Interviewer: The target is a type II toxin-antitoxin system RelE/ParE family toxin from Rhodococcus: MIESFADKETERVFHRQFSKKLPQDIQRIARRRLLLVDAATDINDLRVPPGNRLEKLAGDRAGQYSVRINDQYRICFTWRTTAAYNVEITDYH

The starting nanobody, numbered sequentially, is: EVQLVESGGGLVQAGESLRLSCAASGSVSSIELMGWYRQPPGKQREGVAAIFSDGTTDYAESVKGRFAISKANAKNTVYLQMNSLRPEDTAVYYCKVFVNGKFYWGQGTQVTVSS

In silico complex, binder last:
């Protein structure tokens, strides 16, 4: 379950609102991934599909997880028990 | 409510094949994702394969070229063809679906590959 977004553009994509700031070609895929994050109640729910490439992040983003949109963009978030916090679409290459 | 019925697991020798099936029943309009994850003994769960409503497929690197996922839309059933099985494929395999905005999963089926 998504409890918060880190930015307005991610929230717009989640609500089927077009973002002018994000590439047009990723927004449908990004929304599909966000729906999976919202439906998840255990972090391991996000290991399917395997293309999510679920990863626990290190360094500057330690304590966060990511799921992949494509080679350039990911969805990053903090996970606590059954919910995702500070969900954002991030340029992460 | 959605129920999943898995079948096709068992004991096989390395190099052999198995085919897993998972049939979804109940309130199954708008299935968006069907797929499989597995839990090897003493290890964390890992994704294996998935198929989206538009027919696109997705595989873990460890199974690409050996496993094939397919679906029968009329039966709301997903299949996993597992060829060239290896001892490291030994795991409990769980079917998972995303339908009506929710995840549902099966009870799991044991696959054991002996050398």
């Amino acid at each position: 379950m998504i409890e918060s977004f880190a930015d307005k553009e991610t929230e717009r994509v989640f609500h089927r609102q077009f973002s002018k700031k994000l590439p047009q070609d990723i927004q449908r895929i990004a929304r599909r991934r966000l729906l999976l994050v919202d439906a998840a109640t255990d972090i391991n729910d996000l290991r399917v599909p395997p293309g999510n490439r679920l990863e626990k992040l290190a360094g500057d983003r330690a304590g966060q997880y990511s799921v992949r949109i494509n080679d350039q963009y990911r969805i990053c978030f903090t996970w606590r028990t059954t919910a995702a916090y500070n969900v954002e679409i991030t340029d992460y290459h | 409510e959605v129920q999943l019925v898995e079948s096709g697991g068992g004991l096989v020798q390395a190099g052999e094949s198995l085919r897993l099936s998972c049939a979804a029943s109940g309130s199954v309009s708008s299935i968006e994702l069907m797929g499989w994850y597995r839990q090897p003994p003493g290890k964390q769960r890992e994704g294996v394969a998935a198929i989206f409503s538009d027919g696109t497929t997705d595989y873990a690197e460890s199974v690409k070229g050996r496993f094939a996922i397919s679906k029968a839309n009329a039966k709301n059933t997903v299949y996993l063809q597992m060829n060239s099985l290896r001892p490291e494929d030994t795991a409990v395999y769980y079917c998972k679906v995303f339908v009506n905005g929710k995840f549902y999963w099966g009870q799991g089926t044991q696959v054991t590959v002996s050398s």

Designer: All structures and binding outcomes here are computational estimates, and none has been measured.

Interviewer: The first trial changes the binder's Phe52 to Gln, Asp58 to Leu, Phe98 to Leu and Phe103 to His. On the target, Phe52 touches Arg32 and Pro49, Asp58 the Pro49–Gly51 stretch, and the other two the patch around Leu36 and Ala39. True or false: this strengthens binding.

Designer: False; predicted binding is far weaker, and no reliable pose emerges. Losing three phenylalanines probably strips away hydrophobic contact, though no single replacement can be blamed.

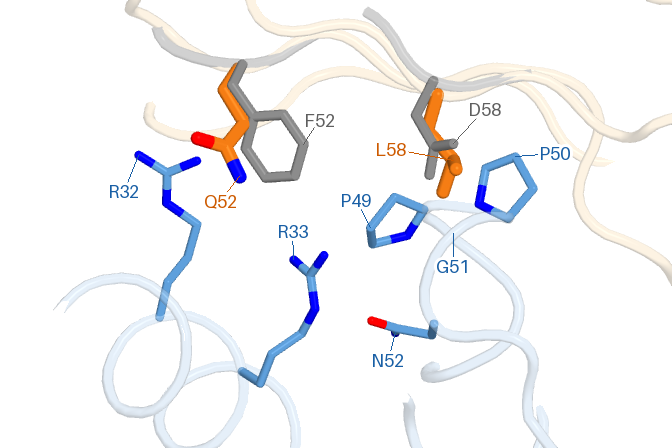
Asp58 to Leu and Phe52 to Gln on the earlier pose, near target Arg32 and Pro49–Gly51, with old side chains gray, new ones orange and target residues blue. The close-ups each come from a single predicted structure, whose polar contacts are dashed; the text goes by what most predictions agree on, which may be fewer bonds.

Interviewer: The binder's Ser53, in CDR2, has no steady target contact. Explain what Ser53 to Asp does.

Designer: It impairs predicted binding. The pose is uncertain, so contacts can't tell us why.

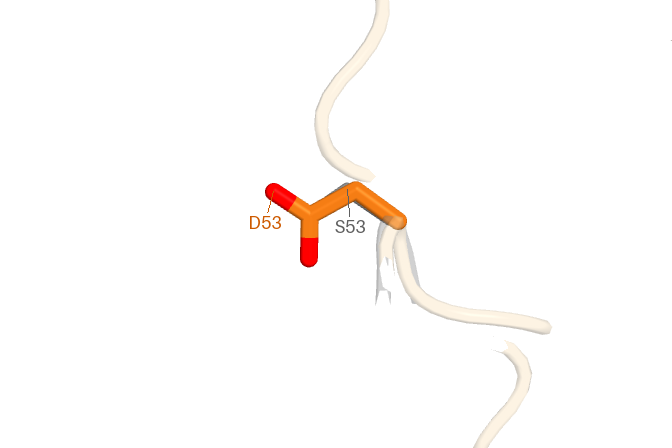
Ser53 to Asp on the earlier pose, with no target residue close enough to draw.

Interviewer: Take Gly35 to Tyr with Tyr59 to Ser. The old residues graze the target's Val48 and Pro50, respectively. My colleague thinks this variant binds more poorly. Is that true?

Designer: Yes, much more poorly by prediction, with no dependable pose. Tyrosine may not fit in glycine's space, but removing Tyr59 could also matter.

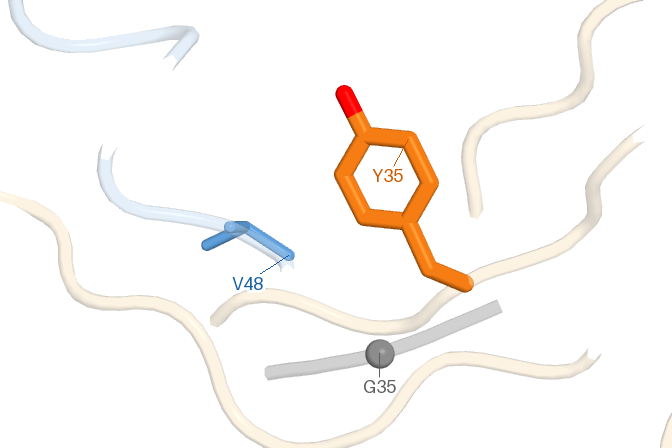
Gly35 to Tyr beside target Val48.

Interviewer: Phe98, in CDR3, rests against the target's Leu35, Leu36 and Ala39. Is Phe98 to Met expected to increase affinity?

Designer: Yes, an increase is expected, and this becomes the incumbent, the best design so far. Methionine keeps Leu36 and Ala39 but loses Leu35, while the binder's Leu33 leaves Val48 and Pro49. Its flexible, nonpolar chain may suit this helical surface. The binder's Lys64 also moves away from the target's Arg53, perhaps easing repulsion.

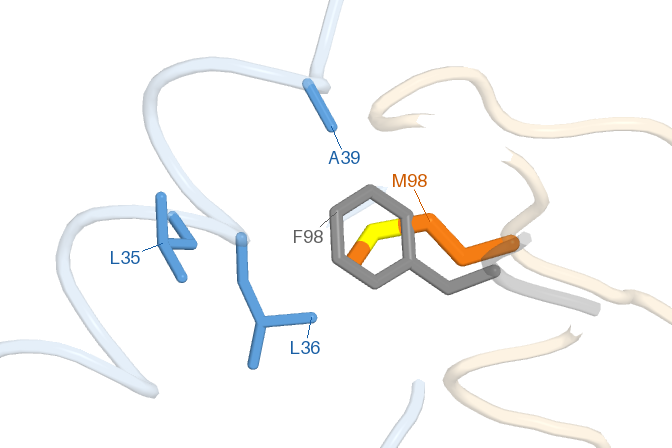
Phe98 to Met against target Leu35, Leu36 and Ala39.

Interviewer: Consider Phe52 to Trp, Ser53 to Asp, Met98 back to Phe and Lys102 to Arg. Phe52 contacts the target's Arg32 and Pro49, Ser53 nothing steadily, Met98 Leu36 and Ala39, and Lys102 just brushes Ala39. If we swap these in, does the binder hold on differently?

Designer: Yes, it is predicted to hold on better, and all four carry forward. Trp52 adds the target's Leu36, Asp53 forms a salt bridge with Arg32, and Phe98 regains Leu35. Arg102 still only brushes Ala39. Asp53 was unfavorable alone, so the broader ring next door may help position it, though these replacements can't be credited separately.

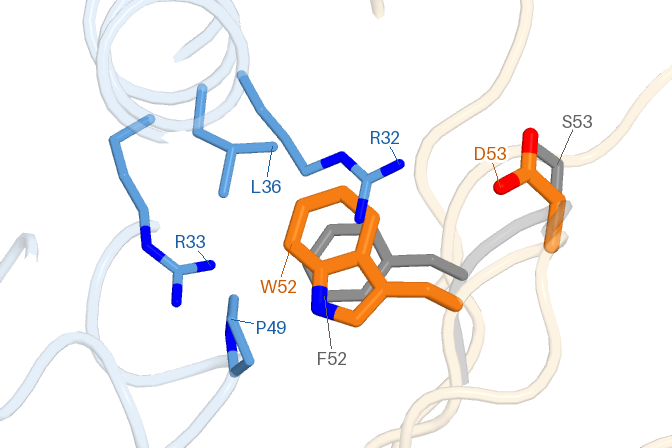
Phe52 to Trp and Ser53 to Asp near target Arg32, Leu36 and Pro49.

Interviewer: Now Leu33 to Phe, Asp58 to Thr, Arg102 to Lys and Phe103 to Met. On the target, Leu33 meets Leu36 and Pro49, Asp58 hydrogen-bonds to Gly51's backbone, Arg102 skims Ala39, and Phe103 covers Leu36, Ala39, Ala40 and Asp45. My budget covers only improvements. Does this qualify?

Designer: It doesn't; predicted binding falls sharply, without a credible pose. Disturbing three well-seated side chains together may be too much.

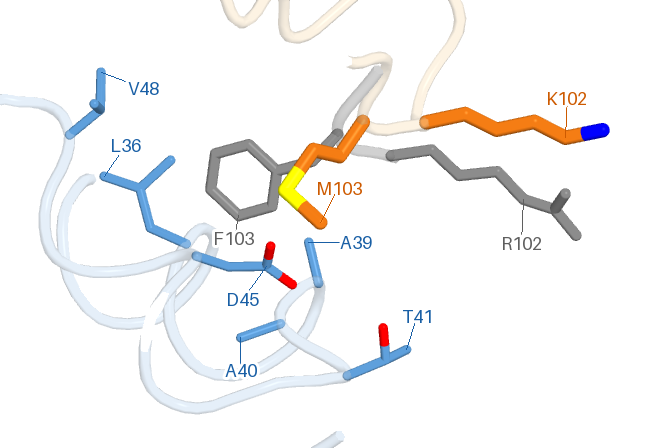
Phe103 to Met and Arg102 to Lys on the earlier pose, near target Leu36, Ala39, Ala40 and Asp45.

Interviewer: Next come Trp52 to Tyr, Lys96 to Asn, Gly101 to Tyr and Arg102 to Phe. Trp52 lies against the target's Arg32, Leu36 and Pro49, Lys96 pairs with Asp45 and touches Val48, and the other two graze Ala39. True or false: binding strengthens.

Designer: False; modelled binding weakens. Tyr52 keeps the target's Arg32 and hydrogen-bonds to Arg33, but loses Leu36 and Pro49. Asn96 retains only Val48, Tyr101 reaches Leu35, and Phe102 has no steady partner. The binder's Arg45 takes over the salt bridge to Asp45, but the gains apparently don't cover the losses.

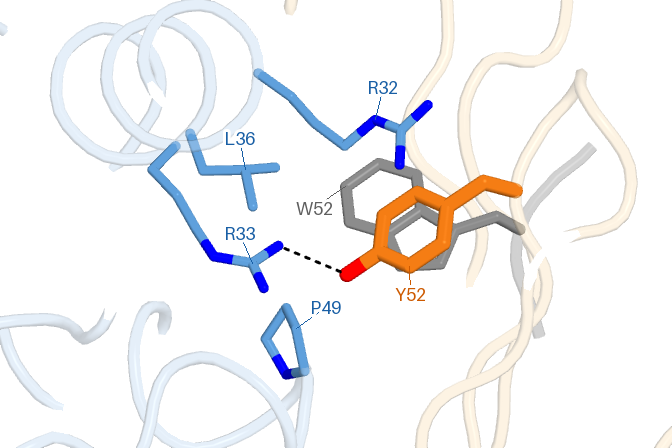
Trp52 to Tyr near target Arg32, Arg33, Leu36 and Pro49.

Interviewer: Explain the effect of Ser30 to Gly, Trp52 to Phe, Asp53 to Tyr and Phe98 to Tyr. Ser30 has no steady contact, Trp52 and Asp53 both engage the target's Arg32, and Phe98 covers Leu35, Leu36 and Ala39.

Designer: They severely impair predicted binding, leaving the pose unresolved. Removing Arg32's acidic partner and bringing a hydroxyl to a nonpolar patch are both plausible costs.

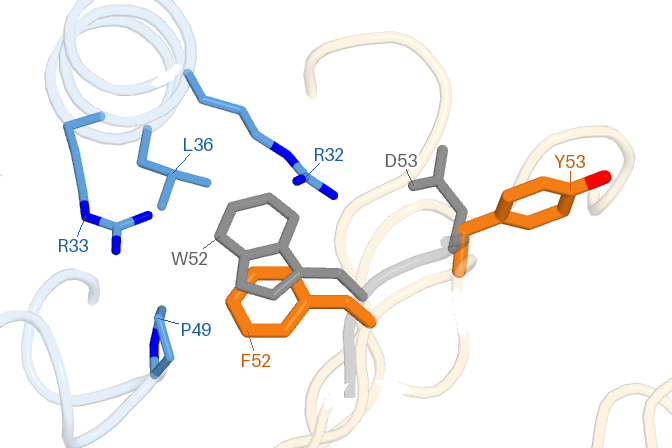
Trp52 to Phe and Asp53 to Tyr near target Arg32, Leu36 and Pro49.

Interviewer: Asp58, in CDR2, sits against the target's Pro50 and Gly51, hydrogen-bonding to the latter's backbone. Is my colleague right that Asp58 to Gln binds more poorly?

Designer: Yes, the prediction is far worse, with no trustworthy pose. Glutamine can hydrogen-bond too, so this loop probably needs aspartate's shorter reach, its charge, or both.

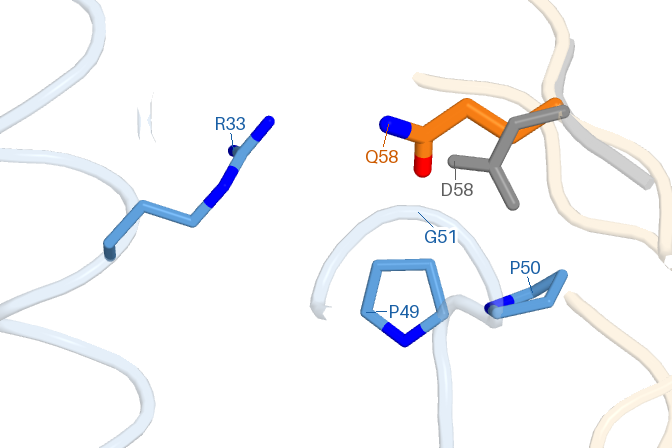
Asp58 to Gln beside target Pro49, Pro50 and Gly51.

Interviewer: Are Leu33 to Trp and Tyr59 to Ile expected to increase affinity? Leu33 nestles against the target's Leu36 and Pro49, and Tyr59 lightly touches Pro50.

Designer: No; a large decrease is expected, and no pose is convincing. As with phenylalanine earlier, a ring at 33 may crowd the site, though neither appears without other replacements.

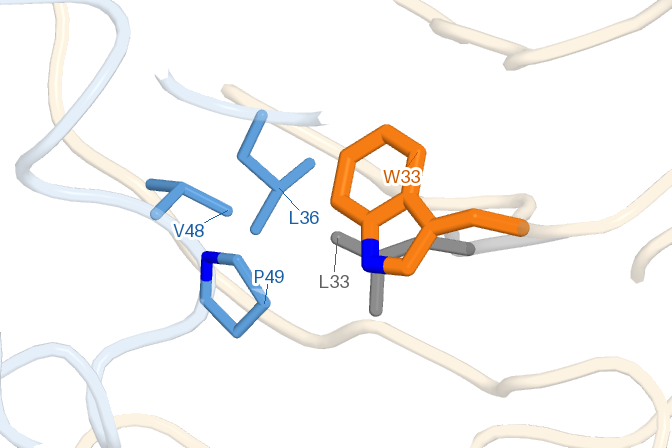
Leu33 to Trp near target Leu36, Val48 and Pro49.

Interviewer: Trp52 spans the target's Arg32, Leu36 and Pro49. If we swap in Trp52 to Asp, does the hold change?

Designer: Yes, it loses much of its predicted hold. Asp52 makes a salt bridge with the target's Arg32 but abandons Leu36 and Pro49, and the binder's Lys96 trades its salt bridge with Asp45 for a backbone hydrogen bond. Another charge pair apparently can't replace a broad nonpolar surface.

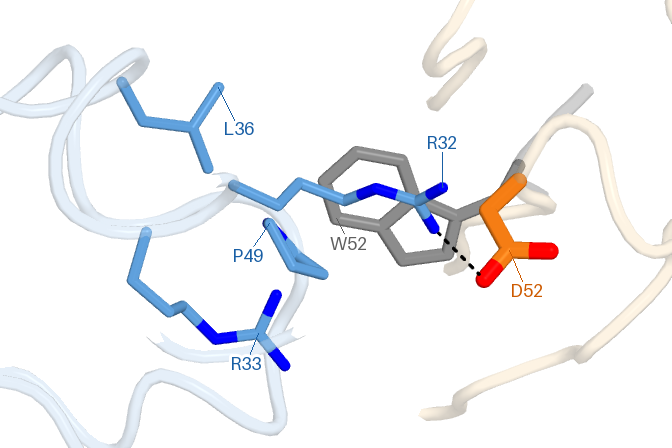
Trp52 to Asp near target Arg32, Leu36 and Pro49.

Interviewer: Try Trp52 to Gln, Asp53 to Glu, Lys96 to His and Gly101 to Phe. The first two currently engage the target's Arg32, Lys96 pairs with Asp45, and Gly101 skims Ala39. Does this earn a place in my budget?

Designer: It doesn't; computed binding drops steeply. Gln52 only grazes the target's Arg32 and Arg33, Glu53 loses the salt bridge despite keeping the charge, and His96 retains only Val48. Phe101 reaches Leu35, which probably can't offset the loosened grip around Arg32.

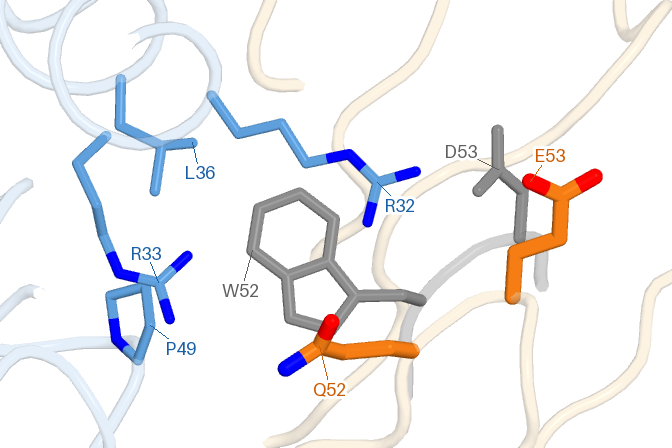
Trp52 to Gln and Asp53 to Glu near target Arg32 and Arg33.

Interviewer: Take Asp58 to Leu, Tyr59 to Val, Phe98 to Trp and Phe103 to Leu. The first two adjoin the target's Pro50, and the phenylalanines share Leu36 and Ala39. True or false: this strengthens binding.

Designer: False; predicted binding is much weaker, and the binder sits differently. Leu58 now meets the target's Asp45, Trp98 meets Phe14, Arg31 and Leu35, and Val59 and Leu103 lack steady contacts. The shift suggests that the original fit is disrupted.

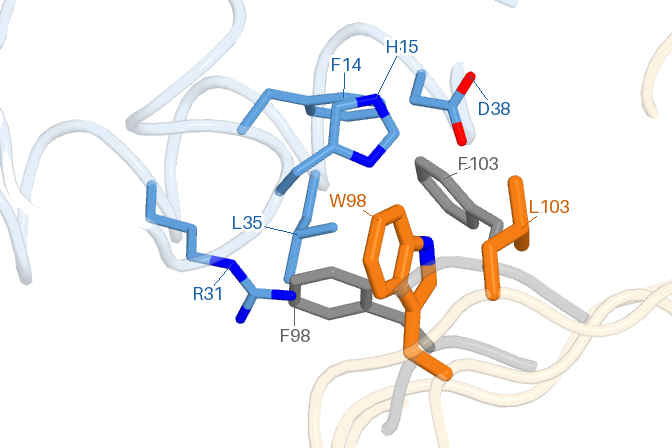
Phe98 to Trp and Phe103 to Leu, with the old binder laid onto the new pose, near target Phe14, Arg31 and Leu35.

Interviewer: Explain what Phe98 to Leu does alone, given that the ring covers the target's Leu35, Leu36 and Ala39.

Designer: It impairs modelled binding. Leucine only brushes Leu36 and Ala39, and the binder's Leu33 and Trp52 both lose Pro49. Since methionine helps in an earlier background, reach may matter more than aromaticity, with branched leucine falling short.

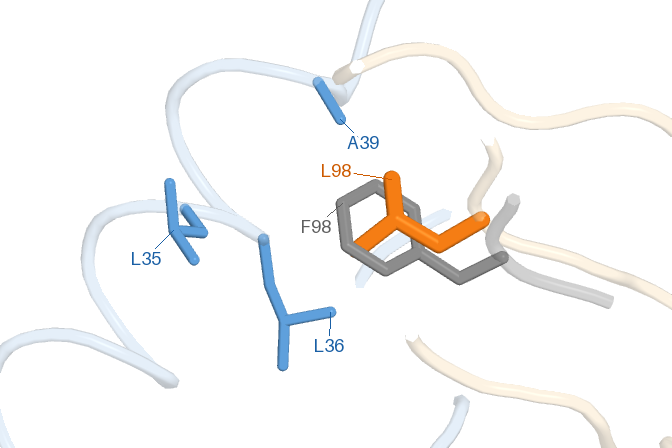
Phe98 to Leu beside target Leu35, Leu36 and Ala39.

Interviewer: Arg102, in CDR3, hardly touches the target's Ala39. My colleague thinks Arg102 to Leu binds more poorly. Your opinion?

Designer: No, predicted binding is comparable, and the incumbent stays. Leucine makes no steady contact, suggesting that this side chain contributes little.

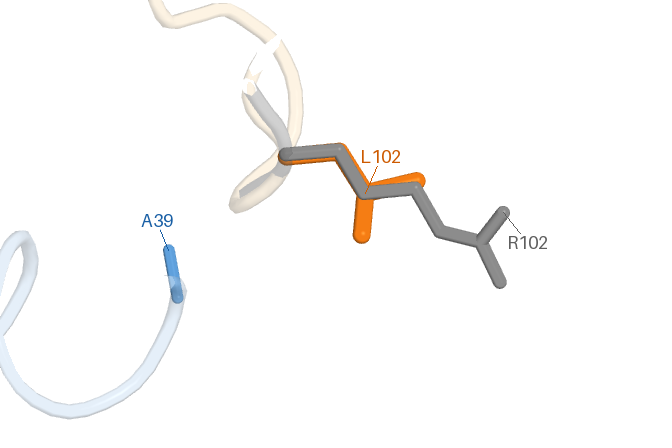
Arg102 to Leu near target Ala39.

Interviewer: Val28 and Ser29, in CDR1, have no steady target contacts. Are Val28 to Thr and Ser29 to Phe expected to increase affinity?

Designer: Yes, an increase is expected, and both join the incumbent. Neither new residue touches the target steadily, so contacts don't explain the gain. An effect on loop shape is one possibility.

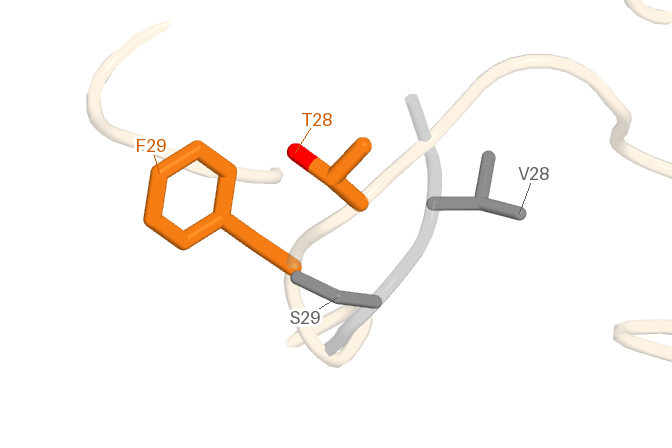
Val28 to Thr and Ser29 to Phe, with the old binder laid onto the new pose and no target residue close enough to draw.

Interviewer: Suppose we swap in Ser30 to Gly, Trp52 to Phe, Gly101 to Asn and Arg102 to Lys. Ser30 has no steady partner, Trp52 now contacts the target's Arg32 and Leu36, and the other two graze Ala39. Does the hold change?

Designer: Yes, the predicted hold is far weaker. Phe52 touches the target's Arg32 and Pro49, but both it and the binder's Leu33 lose Leu36. Gly30 remains out of contact, and Asn101 and Lys102 only skim the surface. Uncovering Leu36 may be the cost, although moving glycines could also alter the loops.

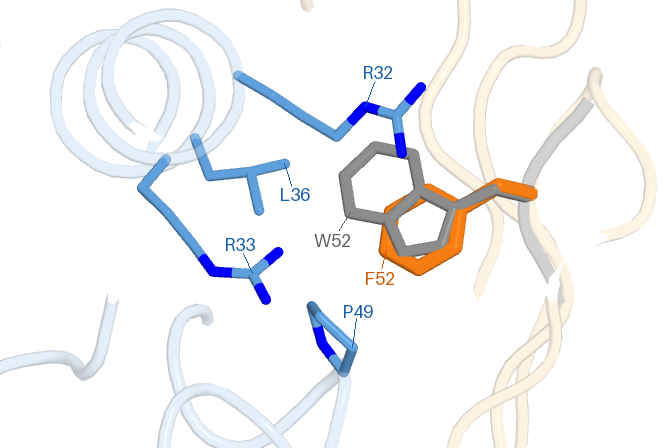
Trp52 to Phe near target Arg32, Leu36 and Pro49.

Interviewer: Asp53 pairs with the target's Arg32, and Phe103 covers Leu36, Ala39, Ala40 and Asp45. Do Asp53 to His and Phe103 to Asp qualify for my budget?

Designer: They don't; predicted binding goes down. His53 has no steady contact, Asp103 puts a negative charge near the target's Asp45, and the binder's Lys96 loses its salt bridge there. Lost packing and poorer charge matching probably both contribute.

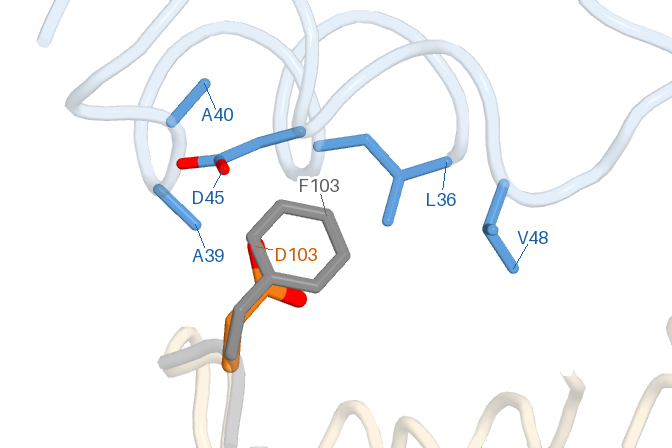
Phe103 to Asp near target Leu36, Ala39, Ala40 and Asp45.

Interviewer: Phe98 lies on the target's Leu35, Leu36 and Ala39, and Gly101 brushes Ala39. True or false: Phe98 to Glu with Gly101 to Lys strengthens binding.

Designer: False; computed binding is far weaker. Both new side chains make only glancing contact, and the binder's Leu33 loses the target's Leu36. A carboxylate is probably a poor match for this nonpolar patch.

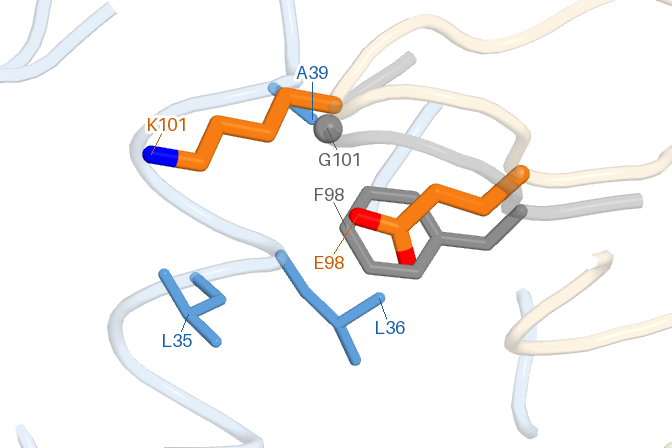
Phe98 to Glu and Gly101 to Lys near target Leu35, Leu36 and Ala39.

Interviewer: Which design comes out best overall?

Designer: The one that differs from the start by Val28 to Thr, Ser29 to Phe, Phe52 to Trp, Ser53 to Asp and Lys102 to Arg. Its predicted binding is far better, with moderate confidence in the interface. Its sequence is: EVQLVESGGGLVQAGESLRLSCAASGSTFSIELMGWYRQPPGKQREGVAAIWDDGTTDYAESVKGRFAISKANAKNTVYLQMNSLRPEDTAVYYCKVFVNGRFYWGQGTQVTVSS

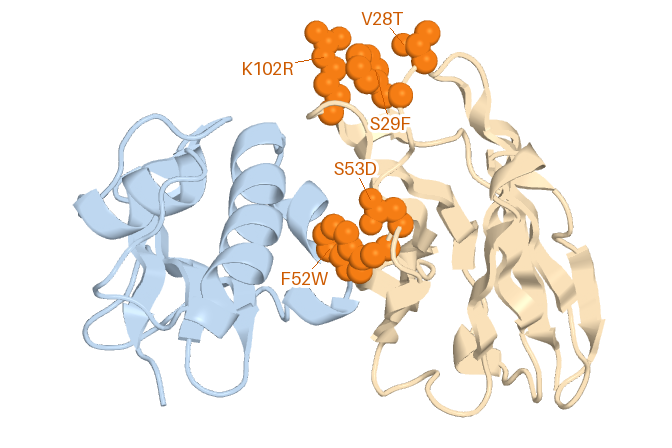
The final complex, with the target pale blue, the binder pale orange and side chains that differ from the start as orange spheres.

Interviewer: What does this target want from a binder?

Designer: The predictions favor nonpolar cover for its helical patch of Leu35, Leu36, Ala39 and Ala40. The binder supplies Phe98 and Phe103, with methionine also favorable at 98 in one background. Trp52 spans the target's Leu36 and Arg32, while the binder's Leu33, Tyr37 and Ala50 cover the Val48–Pro49 loop between them. A short aspartate at 58 suits the target's Gly51 backbone.

Around that core, they favor complementary charges. The binder's Asp53, alongside Trp52, pairs with Arg32, and its Asp54 with Arg28 and Arg32. Its Glu61 meets the target's Arg53, its Lys96 meets Asp45, and its Arg45 meets Asp42. Position 102 seems more tolerant, and Thr28 with Phe29 helps without direct contact.

The clearest things to avoid are aspartate at 52, glutamine at 58 and leucine at 98, each unfavorable alone. Combined replacements also argue, less firmly, against rings at 33, acids at 98 or 103, and giving up Lys96.